Student: Which surface of FidL, from Enterobacterales, does this 67-residue minibinder cover?

The target: MCCGEVRVSEGNEKYRIRKEYDVNVYLSDKNRALIFIDGVFICEDDIPLTVQRTFSFDSVWNENHLLVKNVALDKNPEDNAPDDAFSMIGENDILEFEMLTRDVYLISTAWSKLACNIR

The starting binder: NKVKQEIFRSGGDTYFHFLVEDDENDGYIIALYVKNDLLLRKDVTADSDDEAIAIFDEFVKEVKANV

This is the structural model for those sequences.
């Protein structure tokens, strides 16, 4: 059974993950951030599962690295994807931001990468 | 901006493939990262999202065939 980013990161080379997310990041002057994720998660050729989540957290910056503190997660009831369909926003995670285009940034952790818009 | 991503592992490395809509240039970008290294960034011209996705899917197949 192929589920989530944890299985990919654990070296199961026989399956792949596809993600079609709209990811919007809002950064506040008070060092608080909101990330809205809306889209579909597809493990191998399985049916698409809905991802619809809002993360809020305190953000502590050092250059292009953001330390995540005091995370709150709100999942829409229609979200039926596994928890690790998006697993990069956890307490004490460090997110690296890199500009891919003027409109799109890449957020990276040690094990995962995701493209987003910063608003 | 819509983002499509495909991930697979080979030889202990994780291959991250991104298809990103580039509204500034009215086109798309394909990017490949292996681990934390950007190995390829390619501008793609396509008349529709479906065409861009087809180009992306063929690119991913090519990467898989060569790893």
């Amino acid at each position: 059974m192929c589920c989530g980013e944890v299985r990919v990161s654990e070296g199961n080379e026989k399956y792949r993950i596809r993600k079609e997310y709209d990811v919007n990041v809002y950064l506040s002057d008070k060092n608080r951030a909101l990330i809205f994720i809306d889209g579909v998660f597809i493990c191998e050729d399985d049916i698409p599962l809905t991802v619809q989540r809002t993360f809020s957290f305190d953000s502590v910056w050092n250059e292009n690295h953001l330390l995540v503190k005091n995370v709150a997660l709100d999942k829409n009831p229609e979200d039926n994807a596994p928890d690790d369909a998006f697993s990069m926003i956890g307490e004490n995670d460090i997110l690296e931001f890199e500009m891919l285009t003027r409109d799109v940034y890449l957020i990276s952790t040690a094990w995962s990468k995701l493209a987003c818009n910063i608003r | 901006n819509k983002v499509k991503q495909e991930i697979f592992r080979s030889g202990g490395d994780t291959y991250f493939h991104f298809l990103v809509e580039d509204d500034e240039n009215d086109g798309y970008i394909i990017a490949l990262y292996v681990k934390n290294d950007l190995l390829l960034r390619k501008d793609v011209t396509a008349d529709s999202d479906d065409e861009a996705i087809a180009i992306f899917d063929e690119f991913v197949k090519e990467v898989k065939a060569n790893v």

Tutor: The site spans several strands and their adjoining loops, mixing hydrophobic and charged residues. All structures and binding outcomes here are computed, not measured.

Student: The first design changes the binder's Gln5 to Arg, on its first strand. The start, our baseline, has no reliable pose to show contacts. Is this a predicted upgrade?

Tutor: No, it's a downgrade. The pose stays uncertain, so contacts can't say why.

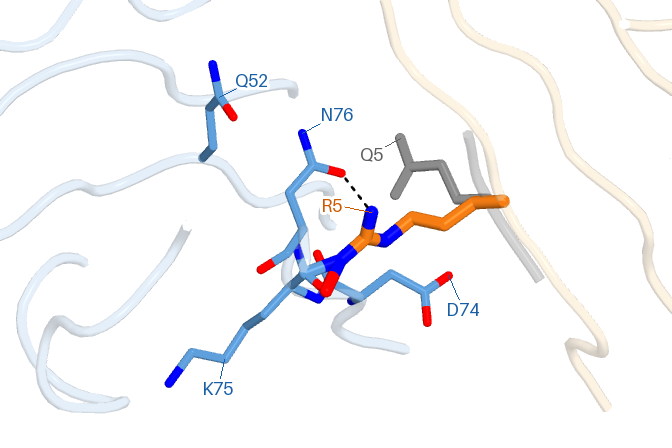
Gln5 to Arg, with the old binder overlaid on the new pose: old side chain gray, new orange, and target Gln52, Asp74, Lys75 and Asn76 blue. The close-ups each come from a single predicted structure, whose polar contacts are dashed; the text goes by what most predictions agree on, which may be fewer bonds.

Student: Is predicted binding better after Asn1 to Met, at that strand's tip, also without known contacts?

Tutor: No, it's worse, and again there is no trustworthy pose to interpret.

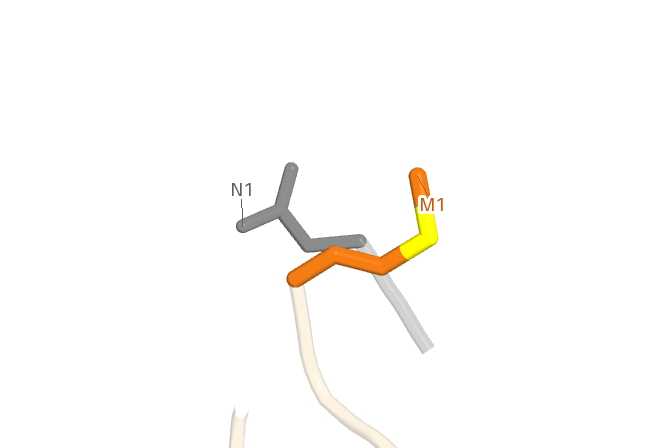
Asn1 to Met, overlaid on the new pose, with no target residue near enough to draw.

Student: Phe18, on the binder's second strand, has no known partners either. Is Phe18 to Asn predicted to bind more tightly?

Tutor: No, more weakly, and it remains unplaced. Perhaps this position needs a hydrophobic side chain.

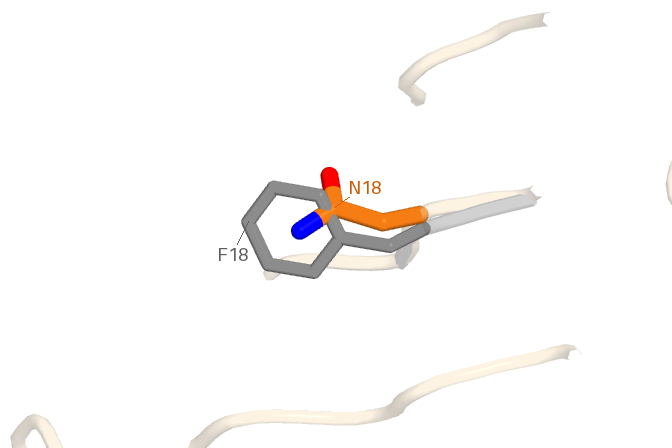
Phe18 to Asn, overlaid on the new pose, with no target residue within drawing range.

Student: Does Ile29 to Arg, on the unplaced binder's third strand, weaken the modelled interaction?

Tutor: No, it's essentially unaffected. Arginine only grazes the target's Leu100, probably too lightly to matter. The start remains the baseline.

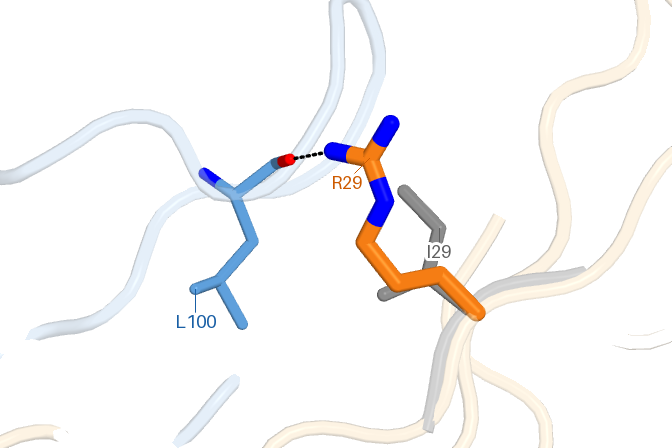
Ile29 to Arg, overlaid on the new pose, beside target Leu100.

Student: Back at the binder's Phe18, still without defined contacts, what happens to predicted affinity with Phe18 to Ile?

Tutor: It rises, making this the baseline. Isoleucine lightly touches the target's Leu100, Leu106 and Ala115. That hydrophobic patch may suit a compact, greasy side chain better than a ring or polar asparagine.

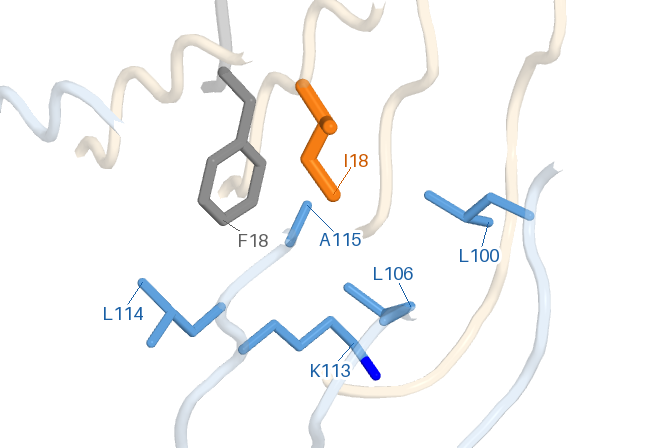
Phe18 to Ile, with target Leu100, Leu106 and Ala115.

Student: The binder's first-strand Ile7 rests on target Val8 and Glu10, pairing backbones with Ser9 and Gly11. Is Ile7 to Thr a predicted upgrade?

Tutor: No, a downgrade, and the pose becomes uncertain. Threonine is similarly branched but more polar, so this particular baseline may depend on isoleucine's packing.

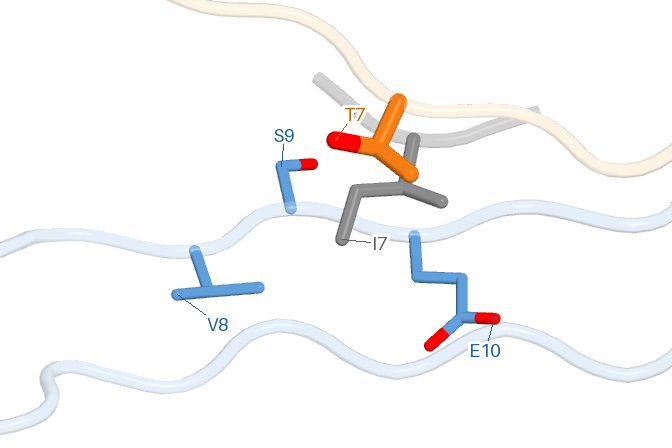
Ile7 to Thr, with target Val8, Ser9 and Glu10.

Student: Lys2, on the same binder strand, has no stable contact. Is computed binding better after Lys2 to Val?

Tutor: Better, yes, and it becomes the baseline. Valine nestles against the target's Val6, Val104, Ala115, Cys116 and Asn117, its backbone hydrogen-bonding to Asn117. The binder's Gln5, Arg9 and Phe16 gain contacts, while its Asn1 and Val3 lose some. Hydrophobic, strand-favoring valine plausibly anchors this end.

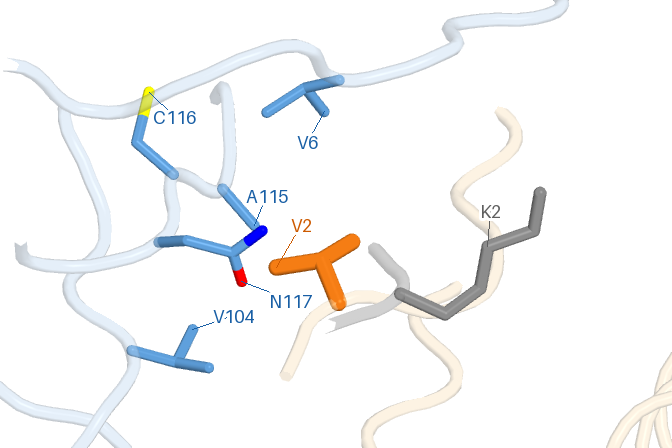
Lys2 to Val, with target Val6, Val104, Ala115, Cys116 and Asn117.

Student: The binder's Ile18 now sits against target Leu100 and Ala115. Is Ile18 to Trp expected to bind more tightly?

Tutor: No, far more weakly, with no dependable pose. The large indole probably overfills the space isoleucine fits.

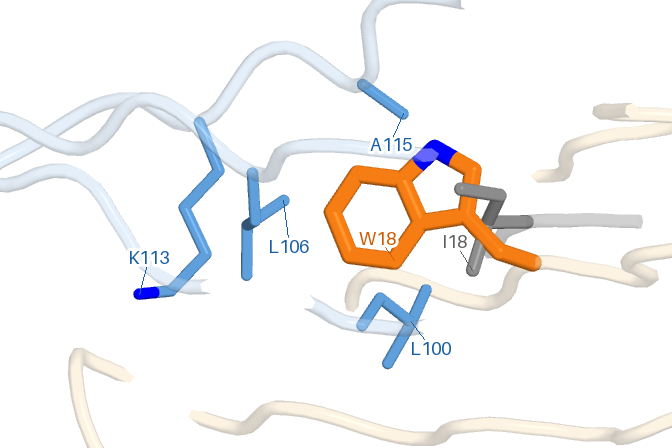
Ile18 to Trp, with target Leu100, Leu106, Lys113 and Ala115.

Student: The binder's second-strand Phe16 lies against target Lys113 and Leu114. Does Phe16 to Trp weaken the predicted interaction?

Tutor: Yes, greatly. The binder no longer docks convincingly, suggesting there is little room for a bigger ring.

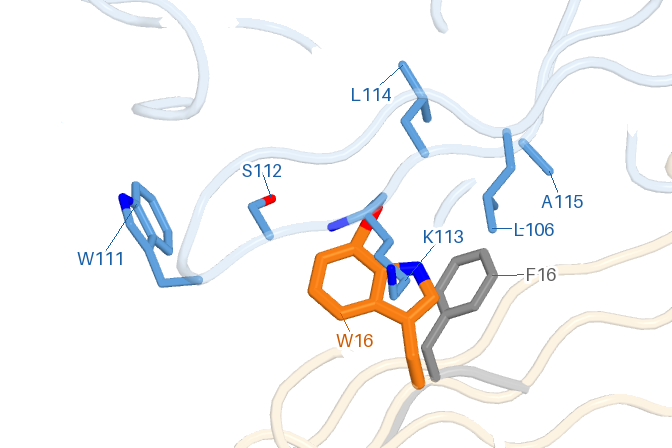
Phe16 to Trp, with target Leu106, Lys113 and Leu114.

Student: Asp23, in a binder loop, sits near the target's likewise negative Asp103. What happens to computed affinity with Asp23 to Thr?

Tutor: It holds steady, so the baseline stays. Threonine hydrogen-bonds to Asp103, but packing shifts elsewhere, with binder Ile18 losing target Leu100, which may offset the relief from repulsion.

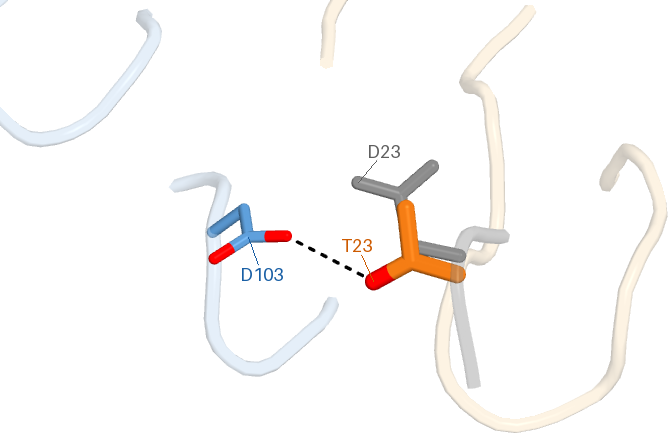
Asp23 to Thr, with target Asp103.

Student: The binder's first-strand Arg9 forms a salt bridge with target Glu10 and hydrogen-bonds to the backbones of Gly11, Glu13 and Trp111. Its third-strand Tyr33 leans on target Leu106 and Lys113. Are Arg9 to Leu and Tyr33 to Leu together a predicted upgrade?

Tutor: No, a steep downgrade, without a reliable pose. Leucine offers neither arginine's charge nor tyrosine's broad ring, but either edit could be responsible.

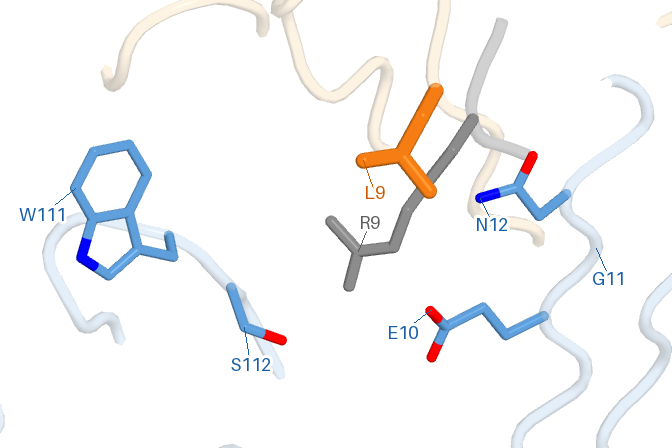
Arg9 to Leu, with target Glu10, Gly11, Asn12, Trp111 and Ser112.

Student: Next along, the binder's Ser10 hydrogen-bonds to target Glu13. Is modelled binding better after Ser10 to Asp?

Tutor: Not better; about unchanged, and the edit isn't kept. Aspartate loses that bond and just brushes target Gly11, so the bond seems dispensable.

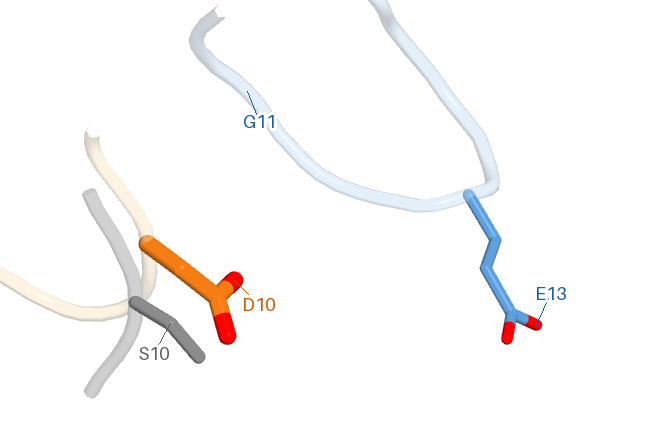
Ser10 to Asp, with target Gly11 and Glu13.

Student: The binder's Gln5 touches target Val6, Val8 and Ala115, pairs backbones with Ser9, and hydrogen-bonds to Ala115's backbone. Is Gln5 to Met predicted to bind more tightly?

Tutor: No, more weakly. Methionine adds contact with target Leu114 and backbone pairing with Arg7, but loses the bond to Ala115, and other binder contacts slip. Glutamine's amide may position the strand in a way extra grease cannot.

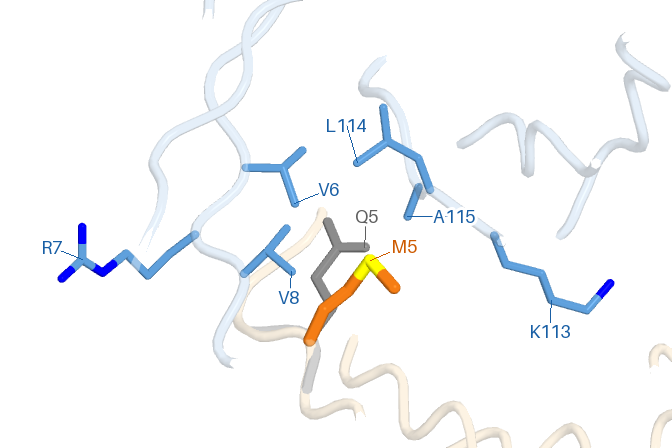
Gln5 to Met, with target Val6, Arg7, Val8, Leu114 and Ala115.

Student: The binder's Asn1 now skims target Asp103, Val104 and Asn117. Does Asn1 to Pro weaken the computed interaction?

Tutor: No, it tightens, and proline joins the baseline. It skims the same residues, so local contacts don't explain the gain. Farther off, binder Arg9 gains packing against target Glu10, while binder Asn36 loses packing against target Lys113.

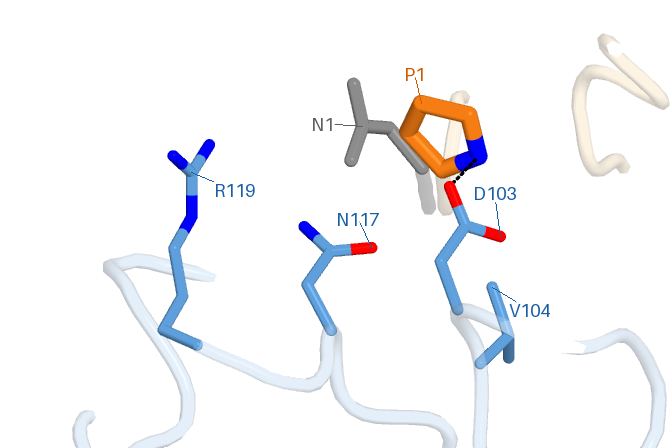
Asn1 to Pro, with target Asp103, Val104, Asn117 and Arg119.

Student: The binder's Ile7 pairs with target Ser9 and Gly11 and touches Glu10, while its loop residue Lys35 has no steady partner. What happens to predicted affinity with Ile7 to Thr plus Lys35 to Asn?

Tutor: It rises, and both edits enter the baseline. Threonine keeps those contacts, asparagine finds no steady partner, and binder Phe16 gains target Leu106. Threonine alone hurts an earlier baseline, so the difference could lie in Asn35 or the intervening edits. Neither edit can take sole credit.

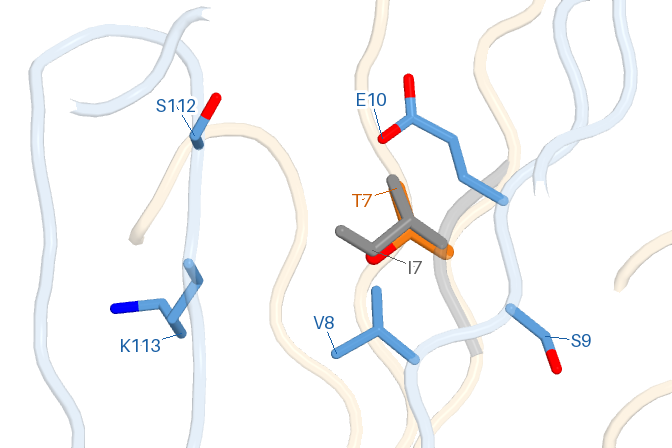
Ile7 to Thr, with target Val8, Ser9, Glu10, Ser112 and Lys113.

Student: The binder's Val2 lies against target Val104 and Ala115 through Asn117, while its Arg9 engages target Glu10 through Glu13, Trp111 and Ser112. Are Val2 to Glu and Arg9 to Lys together a predicted upgrade?

Tutor: No, a large downgrade. On the target, glutamate keeps only Val104 and the backbone bond to Asn117; lysine keeps only the Glu10 salt bridge and Gly11 pairing. Charge probably suits valine's hydrophobic niche poorly, and lysine lacks arginine's forked hydrogen-bonding group, but their effects can't be separated.

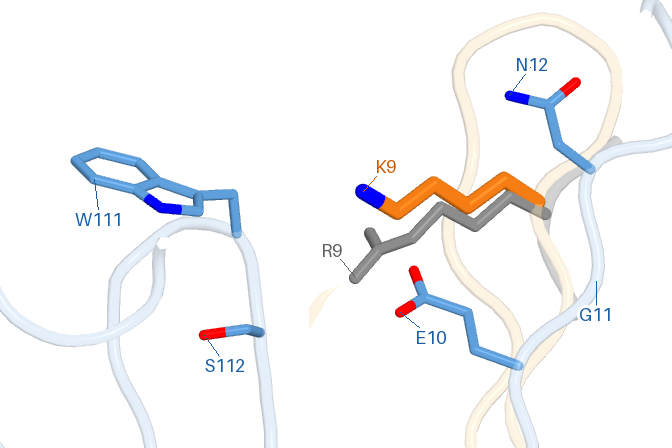
Arg9 to Lys, with target Glu10, Gly11, Asn12, Trp111 and Ser112.

Student: The binder's Thr7 touches target Glu10 and pairs with Ser9 and Gly11. Is predicted binding better after Thr7 to Lys?

Tutor: No, it's far worse. Lysine hydrogen-bonds to target Ser112 but loses Gly11 and Glu10, and binder Arg9 loses target Asn12, Glu13 and Trp111. A side chain branched near the backbone, like threonine or isoleucine, may hold the strand pairing better.

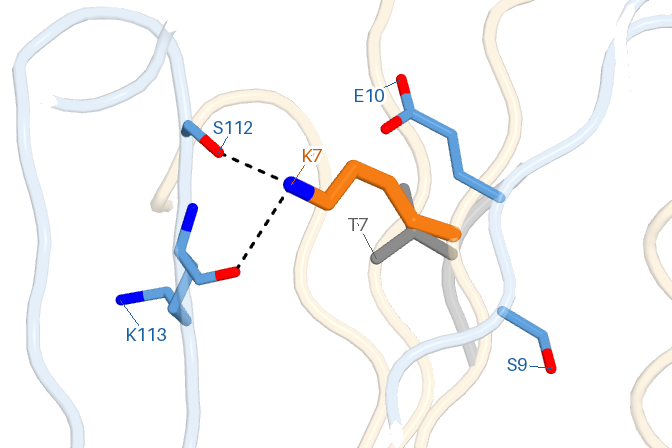
Thr7 to Lys, with target Ser9, Glu10, Ser112 and Lys113.

Student: The binder's Ser10 both touches and hydrogen-bonds to target Glu13. Is Ser10 to His expected to bind more tightly?

Tutor: No, predicted binding is essentially unchanged, so serine stays. Histidine keeps the hydrogen bond. Given aspartate's similar result, this position appears tolerant.

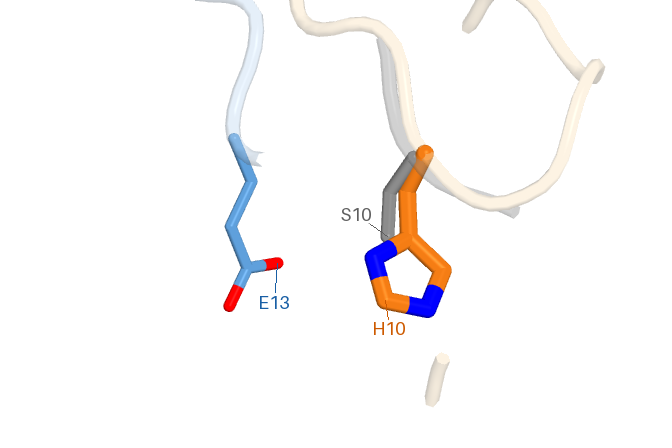
Ser10 to His, with target Glu13.

Student: Which design ranks best overall?

Tutor: The one carrying Asn1 to Pro, Lys2 to Val, Ile7 to Thr, Phe18 to Ile and Lys35 to Asn. Its predicted binding is far better than the start's, with a confidently modelled interface.

Its sequence: PVVKQETFRSGGDTYFHILVEDDENDGYIIALYVNNDLLLRKDVTADSDDEAIAIFDEFVKEVKANV

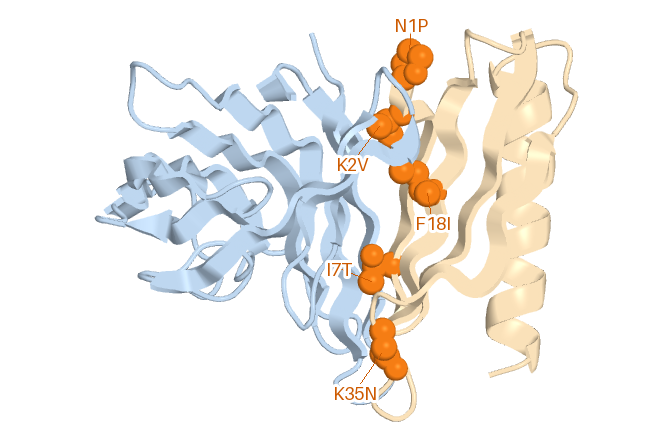
The final complex, with target pale blue, binder pale orange and side chains that differ from the start as orange spheres.

Student: So what does FidL want from a binder?

Tutor: The predictions favor a strand whose positions 7 and 9 pair with the target's backbone at Ser9, Gly11 and Glu13. Along that binder strand, they favor valine at 2 against target Val104, glutamine at 5 bonding to target Ala115, a compact branched residue at 7, and arginine at 9 linking target Glu10 to Trp111 and Ser112. Proline is preferred at the tip.

Alongside, the binder's Phe16, Ile18, Val20 and Tyr33 cover the hydrophobic surface around target Leu100, Val104, Leu106 and Leu114. Binder Glu24 forms a salt bridge with target Arg102, and binder Asn36 hydrogen-bonds to target Thr109 and Lys113, though no edit tests either.

In the binder, the predictions argue against tryptophan at 16 or 18, asparagine at 18, methionine at 5 and lysine at 7. Less certainly, since the edits come paired, they also discourage replacing Val2, Arg9 or Tyr33.